# Editing a nanobody against a dioxygenase ferredoxin subunit

Target, the ferredoxin subunit of bifunctional 3-phenylpropionate/cinnamic acid dioxygenase: MTAESSSENTRWVRVCAVGDLDDDDAVRLDSRPPVSVFRSNGEYFCVDDTCTHETYSLADGWIENCVVECPLHMAKFCLRTGRPLNPPATTAVGTHPVRIEGGDIHVGLPDSYELKEGARSGTA

Starting binder, a 116-residue nanobody (VHH): QVQLVESGGGLVRTGGSLRLSCAASGSSSSIFLVKWYRQAPGLQREWIATIASSGRTYYASSVEGRFTGSRENEETVYLYLNNLEPEDTAVYYCEVYLNRKKVSYWGQGTQVTVSS

This is the structural model for those sequences.
Amino acid sequence: MTAESSSENTRWVRVCAVGDLDDDDAVRLDSRPPVSVFRSNGEYFCVDDTCTHETYSLADGWIENCVVECPLHMAKFCLRTGRPLNPPATTAVGTHPVRIEGGDIHVGLPDSYELKEGARSGTA
Amino acid sequence: QVQLVESGGGLVRTGGSLRLSCAASGSSSSIFLVKWYRQAPGLQREWIATIASSGRTYYASSVEGRFTGSRENEETVYLYLNNLEPEDTAVYYCEVYLNRKKVSYWGQGTQVTVSS
């Protein structure tokens, strides 16, 4: 319905097994730019990993109630929308779709994101 | 009862080096994240470095390139202070988080004094 803004192809990339990611935890995918998958309240989210206020990996942040917080300057981001919830952050982080297939977590990344060595079309 | 022990401070000449240590003990604790701060007399406490369990490190511009943090093991983190200058004279503190919750523990501080 509101998806007409994207013209870029999506590559689905396997991240890890569902059992490898516990609630209130994160797994960072070493794409360029990097992204991270979060689990909170039993839900899965994927966002760009770099905090938009300061260069900090959000996978190293605090997680609670579908919110991630950067520990340097306490910028909080909604994991559903990527939007900042409080100063000092004013710019959203990108979000990416997550799909669970066959017990594995997959994320949909735009073609502009460079995948780690060996990644190709047809990722599992 | 988590206990934090900071150590490694001391007196050193300008250009010298020190290694500070931040060690957590009690309750089989493993460090998730350490933040280093310093406080010079009459000044506000200043964040200087963060060492995450992932191995990633982050530095304030005032110390970047001179200070290096590293994780020794699950209970101990080091901060290497190189090319020290008199302006680095301060009490150095570590603040430790044991998980992704915002509950931290502080050490008592270790004095670093840099002489001309």

The site combined target strand residues Asp24, Asp25, Ala26, Trp62, Ile63, Glu69 and Met74 with loop residues Thr55, Tyr56, Ala59, Asp60, Gly61, Pro71 and Leu72, setting acidic side chains beside aromatic and aliphatic ones. The nanobody met it mainly through its three binding loops, CDR1, CDR2 and CDR3. Numbering is sequential along each chain, rather than by an antibody scheme, and residues not marked as the target's are the binder's.

All structures and effects on binding were computed, not measured. Each candidate was made from, and compared with, the best design up to that point, called the parent sequence.

## 1. p.Asn99Phe

The CDR3 edit p.Asn99Phe made the candidate far less likely to bind, by the model. Asn99 had only grazed target Trp62, and with phenylalanine no reliable complex emerged. A large ring may not have fitted where the small amide sat. The starting design remained the parent sequence.

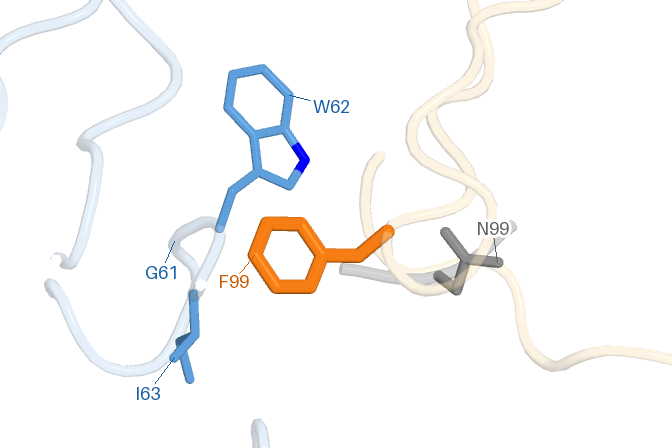
The p.Asn99Phe variant is overlaid on the parent's pose near target Gly61, Trp62 and Ile63, with the old side chain gray, the new one orange and target residues blue. In every panel, a dashed line is a polar contact in that particular model; some don't hold up in repeat predictions, and the text doesn't count them.

## 2. p.Lys101Arg

Predicted binding was essentially unchanged by p.Lys101Arg in CDR3. The lysine had brushed target Asp24 and Trp62, while the arginine brushed only Trp62. One loosely engaged positive side chain had replaced another, and the edit was not kept.

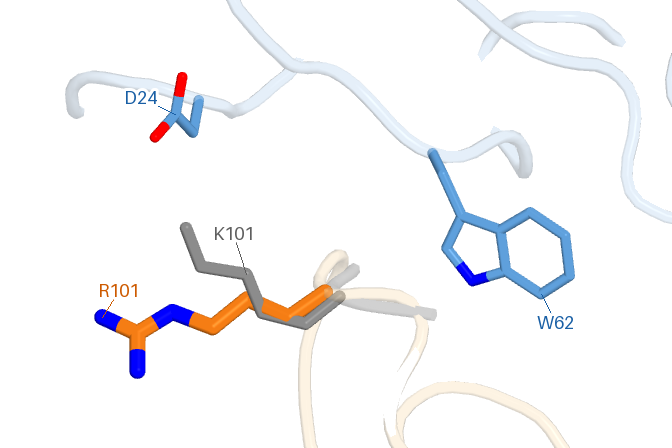
The edit p.Lys101Arg is shown with target Asp24 and Trp62.

## 3. p.Phe32Leu, p.Ser54Ile and p.Tyr97Phe

Combining p.Phe32Leu (CDR1), p.Ser54Ile (CDR2) and p.Tyr97Phe (CDR3) gave what was expected to be a weaker binder. Phe32 had rested against target Asp60 and Ser54 had hydrogen-bonded to it, but neither replacement held a contact. Phe97 still lay against target Trp62.

Ser53 gained a hydrogen bond to target Asp60, while Tyr58 lost its own and Arg100 lost one to the target Gly61 backbone. A looser hold around target Asp60 was a plausible cause, though no single edit could be blamed. All were discarded.

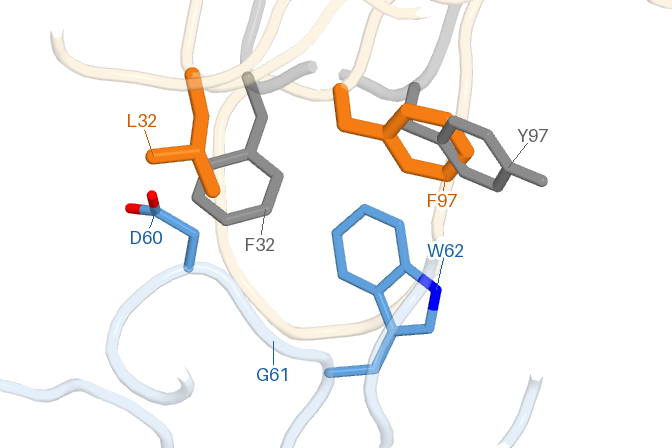
The edits p.Phe32Leu and p.Tyr97Phe appear with target Asp60, Gly61 and Trp62.

## 4. p.Lys102Leu

In CDR3, p.Lys102Leu was predicted to diminish binding sharply. Lys102 had lain against target Trp62 and Glu69 and formed a salt bridge, a pairing of opposite charges, with the latter. Leucine offers hydrocarbon but no charge, which may explain why the candidate could not be placed with confidence. Lysine stayed.

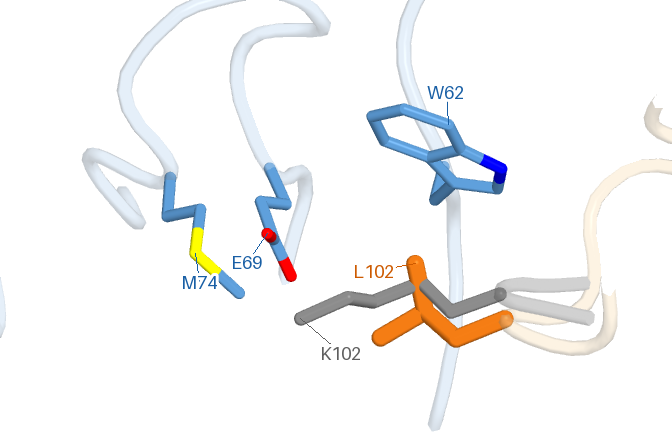
Target Trp62, Glu69 and Met74 are drawn around p.Lys102Leu.

## 5. p.Tyr58Phe, p.Lys101Arg and p.Ser104Ala

With p.Tyr58Phe in CDR2 and p.Lys101Arg and p.Ser104Ala in CDR3, the candidate was expected to be a stronger binder. Lacking tyrosine's hydroxyl, Phe58 gave up hydrogen bonds to target Asp60 and the target Ser57 backbone, but kept contact with target Tyr56 and added target Leu72. Arg101 now met target Asp24 in a salt bridge. Position 104 made no lasting contact either way.

Elsewhere, Ser53 gained a hydrogen bond to target Asp60, and Arg100 reached target Ala26. Trp47 left target Leu72, and Arg56 no longer pressed against target Ser57 or sat near the like-charged target Arg28. Since p.Lys101Arg alone had been neutral, the gain presumably needed another edit or the combination. All three entered the parent sequence.

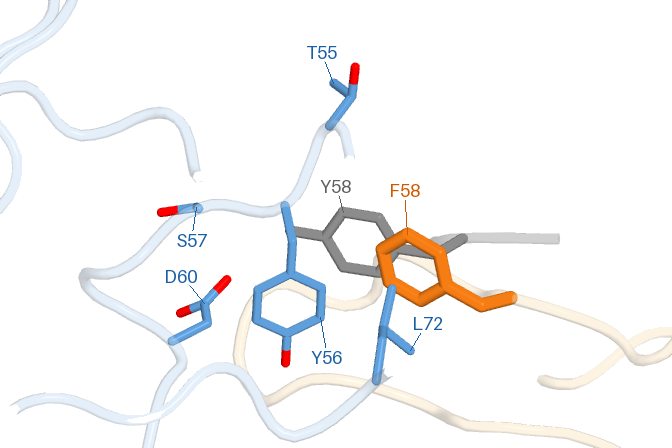
The edit p.Tyr58Phe is shown among target Thr55, Tyr56, Ser57, Asp60 and Leu72.

## 6. p.Tyr97Arg, p.Asn99Leu and p.Arg100Lys

The CDR3 edits p.Tyr97Arg, p.Asn99Leu and p.Arg100Lys together left the candidate much less likely to bind, by the model. In the parent sequence, Tyr97 leaned on target Trp62 and Asn99 skimmed it. Arg100 contacted target Asp25, Ala26 and Ile63, with a salt bridge to Asp25 and hydrogen bonds to the backbones of target Ala59 and Ile63. No dependable complex was found, and the loss could not be apportioned among the edits, which were dropped.

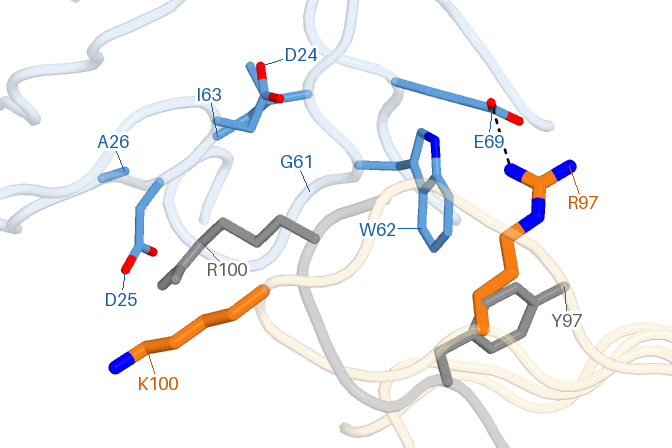
The edits p.Arg100Lys and p.Tyr97Arg are shown near target Asp25, Ala26, Trp62 and Ile63.

## 7. p.Arg100Asn

On its own, p.Arg100Asn was predicted to diminish binding severely, and the binder's position became uncertain. Asparagine can hydrogen-bond, but it is short and neutral, so it probably could not replace arginine's bridge between target Asp25 and the target Ala59 backbone. The edit was set aside.

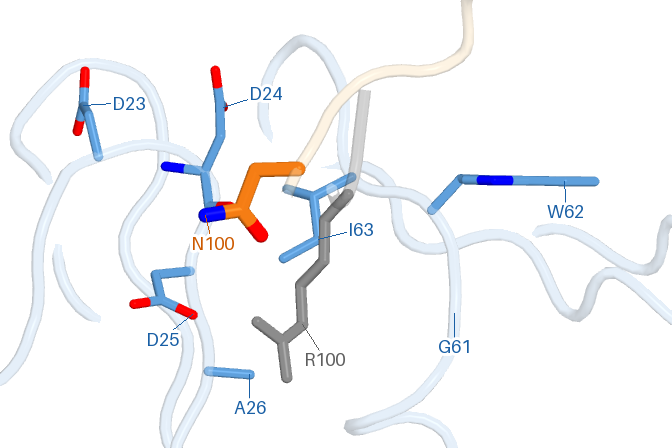
The p.Arg100Asn variant is laid onto the parent's pose beside target Asp25, Ala26 and Ile63.

## 8. p.Arg100Met

A far weaker binder was expected from p.Arg100Met. No trustworthy complex formed, although methionine retains much of arginine's length and flexibility. Taken with the asparagine result, this suggested that the charged, hydrogen-bonding tip facing target Asp25 mattered, and that reach alone was insufficient. Arg100 was retained.

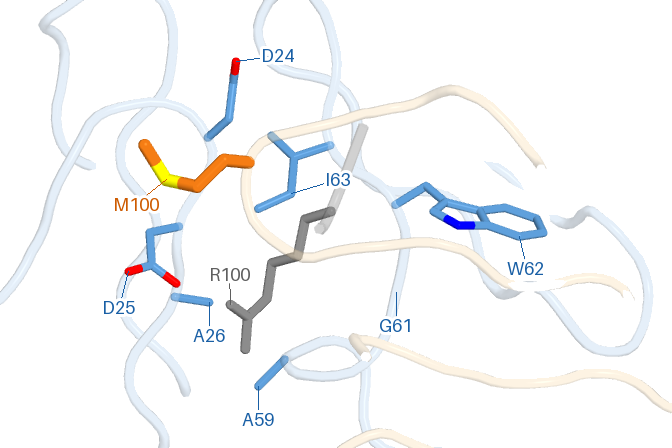
The p.Arg100Met variant is superposed on the parent's pose near target Asp25, Ala26, Ala59 and Ile63.

## 9. p.Lys102Tyr

By the model, p.Lys102Tyr made binding much less likely. A tyrosine could in principle stack against target Trp62 and donate a hydrogen bond to target Glu69, yet the candidate found no settled position. A neutral hydroxyl was apparently a poor substitute for lysine's charge, and the parent sequence stood.

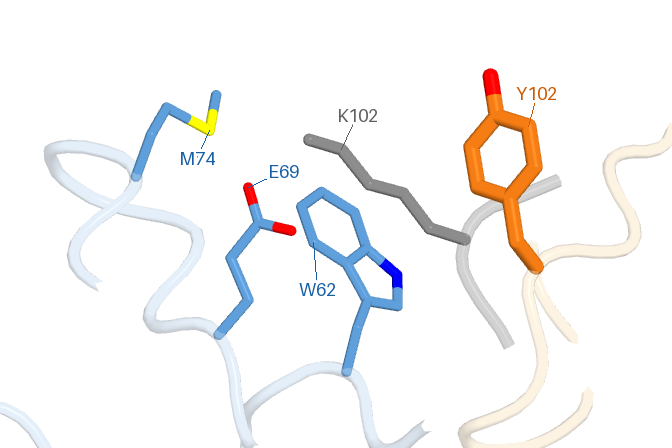
The edit p.Lys102Tyr appears with target Trp62, Glu69 and Met74.

## 10. p.Thr50Asp, p.Ser53Trp and p.Phe58Trp

The CDR2 edits p.Thr50Asp, p.Ser53Trp and p.Phe58Trp left expected binding strength about level. Asp50 traded threonine's contact with target Leu72 for contact and a hydrogen bond with target Tyr56. Trp53 only grazed target Asp60, to which serine had hydrogen-bonded. Trp58 left target Leu72, spread across target Tyr56, Ser57 and Asp60, and hydrogen-bonded to the target Thr55 backbone.

Trp47 regained target Leu72, Arg56 returned to target Ser57 and the vicinity of target Arg28, and Arg101 lay less closely against target Asp24. Gains and losses may have cancelled, and none of the edits was adopted.

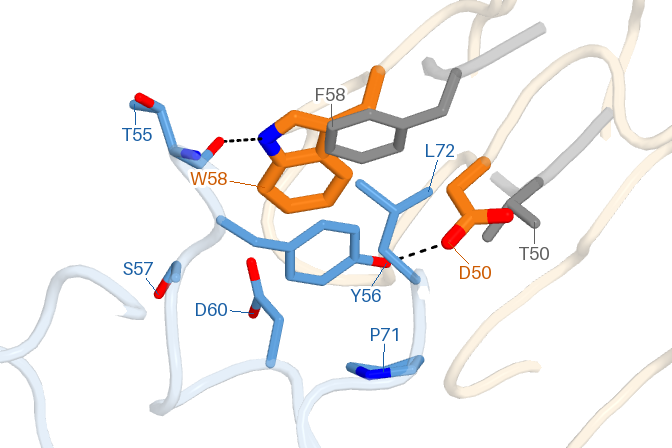
The edits p.Phe58Trp and p.Thr50Asp are shown with target Thr55, Tyr56, Ser57, Asp60 and Leu72.

## 11. p.Lys102Val

The edit p.Lys102Val brought a large drop in predicted binding and left no credible complex. Short, branched and neutral, valine was ill suited either to lie along target Trp62 or to pair with target Glu69 as lysine had. It was not carried forward.

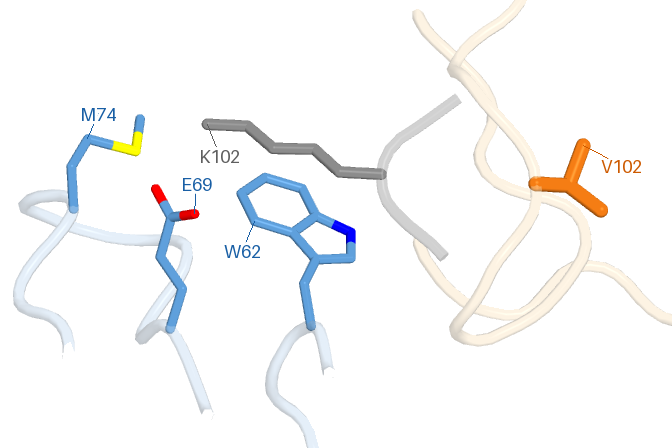
The p.Lys102Val variant is placed on the parent's pose by target Trp62, Glu69 and Met74.

## 12. p.Lys102His

With p.Lys102His, the candidate was expected to be a much weaker binder, and its placement was unreliable. Histidine is shorter than lysine and mostly uncharged at neutral pH, so it too probably failed to supply a positive partner for target Glu69. The parent sequence kept Lys102.

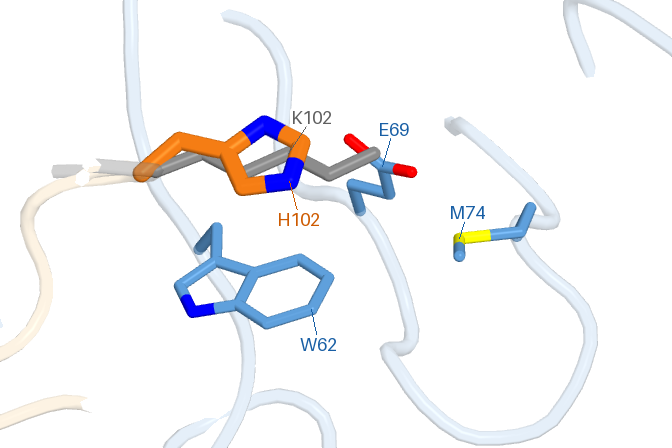
Target Trp62, Glu69 and Met74 accompany p.Lys102His.

## 13. p.Phe32Leu

Made alone, p.Phe32Leu in CDR1 was predicted to diminish binding greatly. Phe32 had rested against target Asp60, and without it the complex was no longer well defined. Leucine is also hydrophobic, so the ring's size or flat shape seemed important. Candidate 3 had suffered less with this edit, but had a different parent sequence and other edits. Phe32 stayed.

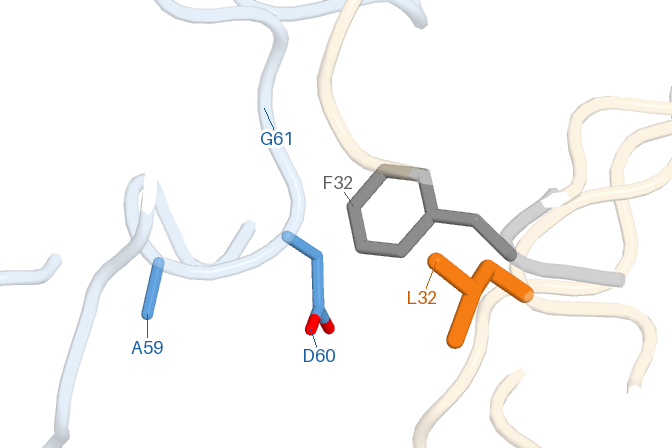
The edit p.Phe32Leu is shown beside target Ala59, Asp60 and Gly61.

## 14. p.Leu33Val

The model rated the candidate carrying p.Leu33Val, in CDR1, far less likely to bind. Leu33 had fitted against target Trp62 and Pro71, whereas valine merely brushed target Tyr56 and Asp60. Thr50 also lost contact with target Leu72. Being one carbon shorter probably kept valine from this hydrophobic surface, and the edit was dropped.

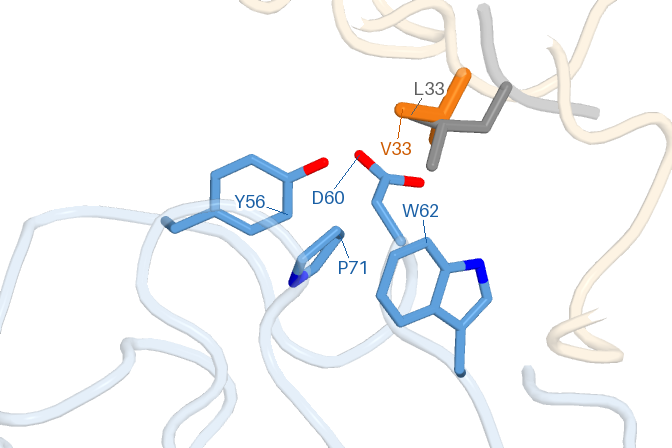
The edit p.Leu33Val appears among target Tyr56, Asp60, Trp62 and Pro71.

## 15. p.Phe32Pro

Binding was predicted to fall steeply with p.Phe32Pro, which yielded no convincing complex. Proline removed the aromatic ring lying against target Asp60, as leucine had, and its restricted backbone may also have reshaped CDR1. The parent sequence was unchanged.

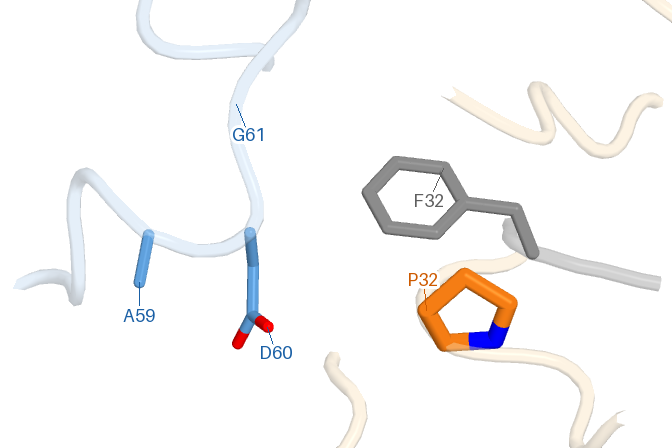
Target Ala59, Asp60 and Gly61 are drawn near p.Phe32Pro.

## 16. p.Phe58Tyr, p.Leu98Ile and p.Lys102Pro

Reverting with p.Phe58Tyr in CDR2, alongside p.Leu98Ile and p.Lys102Pro in CDR3, gave a far weaker expected binder. Tyr58 recovered its hydrogen bonds to target Ser57 and Asp60 but lost target Leu72. Position 98 stayed out of steady contact, and Pro102 only skimmed target Trp62, with no salt bridge to target Glu69.

Arg56 again engaged target Ser57 and approached target Arg28, while Thr50, Ser53 and Arg100 lost contacts with target Leu72, Asp60 and Ala26, respectively. Earlier single edits made the loss of Lys102 the likeliest cause, though it was not isolated here. Nothing was kept.

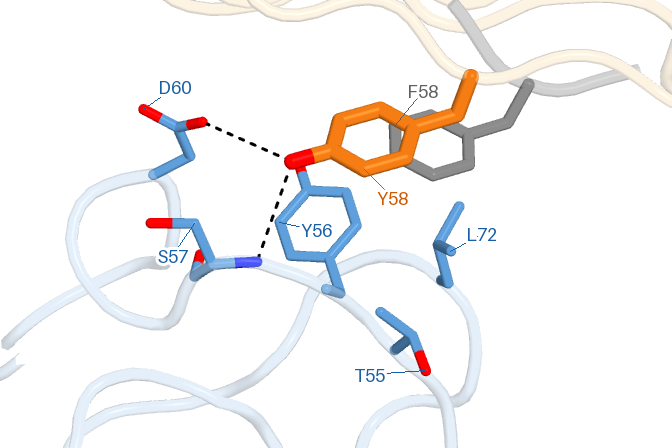
The edit p.Phe58Tyr is shown with target Thr55, Tyr56, Ser57, Asp60 and Leu72.

## 17. p.Arg56His

The CDR2 edit p.Arg56His was predicted to boost binding. The binder's Arg56 had only brushed target Thr55 and Tyr56, and histidine made no persistent contact, so the contacts did not explain the gain. Relief of repulsion from target Arg28 was doubtful, because the parent sequence already lacked that close approach. This candidate became the parent sequence.

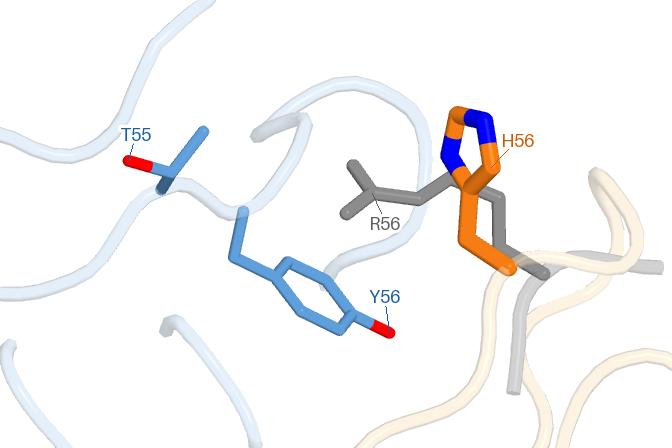
The edit p.Arg56His appears near target Thr55 and Tyr56.

## 18. p.Thr50Leu

With p.Thr50Leu in CDR2, the candidate was more likely to bind, by the model. Threonine had touched only target Leu72, while leucine nestled against target Tyr56, Pro71 and Leu72. Framework residue Trp47 also regained target Leu72. The larger, wholly nonpolar side chain probably filled this hydrophobic patch better, and it joined the parent sequence.

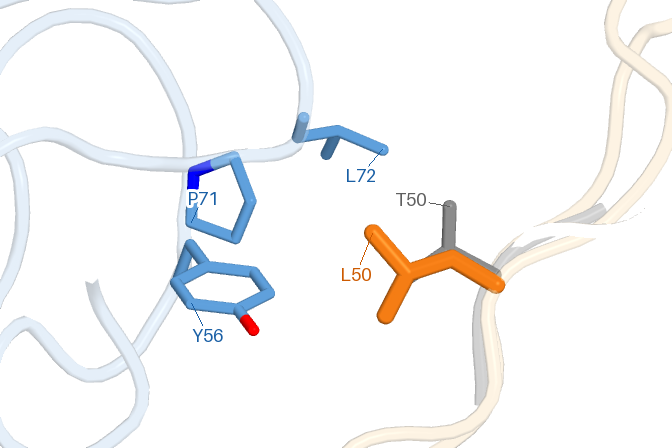
The edit p.Thr50Leu is shown with target Tyr56, Pro71 and Leu72.

## 19. p.Phe32Arg

A much weaker binder was expected after p.Phe32Arg in CDR1. Arginine formed a salt bridge with target Asp60 and a hydrogen bond to the target Ala59 backbone, but the phenyl ring's contact was gone and Ala52 lost touch with target Asp60. As with leucine and proline, the missing ring was a plausible cause, and charge pairing did not appear to compensate. The edit was discarded.

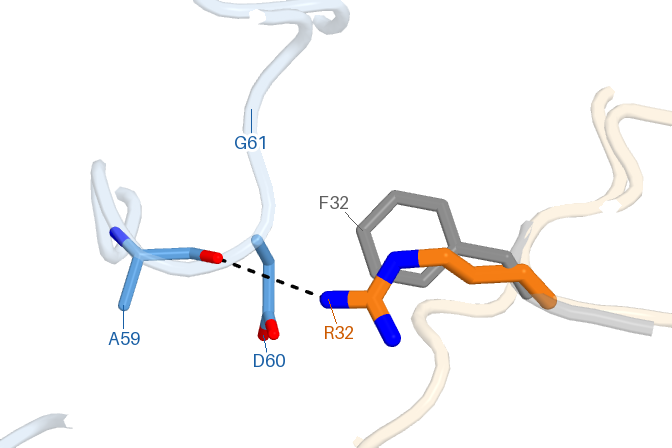
The edit p.Phe32Arg is drawn beside target Ala59, Asp60 and Gly61.

## The final design

Candidate 18 was the best overall, carrying p.Thr50Leu, p.Arg56His, p.Tyr58Phe, p.Lys101Arg and p.Ser104Ala. Its interface was modelled with confidence, and it was expected to be a far stronger binder than the starting design.

Final sequence: QVQLVESGGGLVRTGGSLRLSCAASGSSSSIFLVKWYRQAPGLQREWIALIASSGHTFYASSVEGRFTGSRENEETVYLYLNNLEPEDTAVYYCEVYLNRRKVAYWGQGTQVTVSS

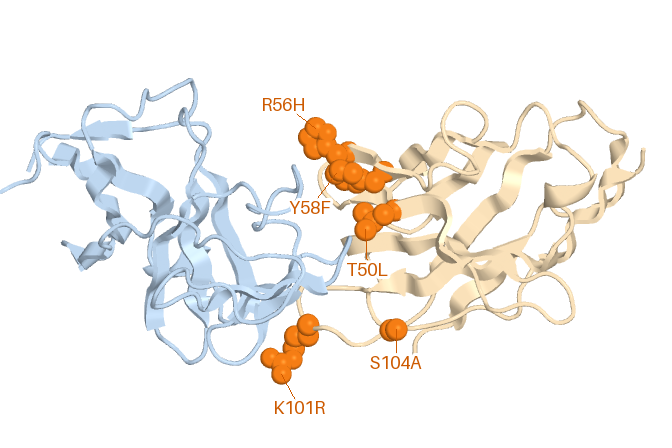
The whole final complex is shown with the target pale blue, the binder pale orange and side chains that differ from the start as orange spheres.

## What this target wants from a binder

The predictions favored long, positive CDR3 side chains facing the acidic strands: Arg100 at target Asp25 and Lys102 at target Glu69. Arg101 added a salt bridge to target Asp24, though its separate benefit was unproven.

They favored hydrophobic side chains of the right size over target Tyr56, Trp62, Pro71 and Leu72. Leu33 and Leu50 had the clearest support, with Trp47, Phe58 and Tyr97 completing the cover and Lys35 hydrogen-bonding to the target Pro71 backbone. Around target Asp60, the preferred arrangement was the Phe32 ring with small neighbors, Ala52 and the hydrogen-bonding Ser53 and Ser54. At binder position 56, histidine was preferred to arginine for unclear reasons.

The changes to avoid, by the model, were removing the charge at 100 or 102, shortening Leu33, putting a bulky ring at 99, and replacing the ring at 32, even with a residue offering a salt bridge.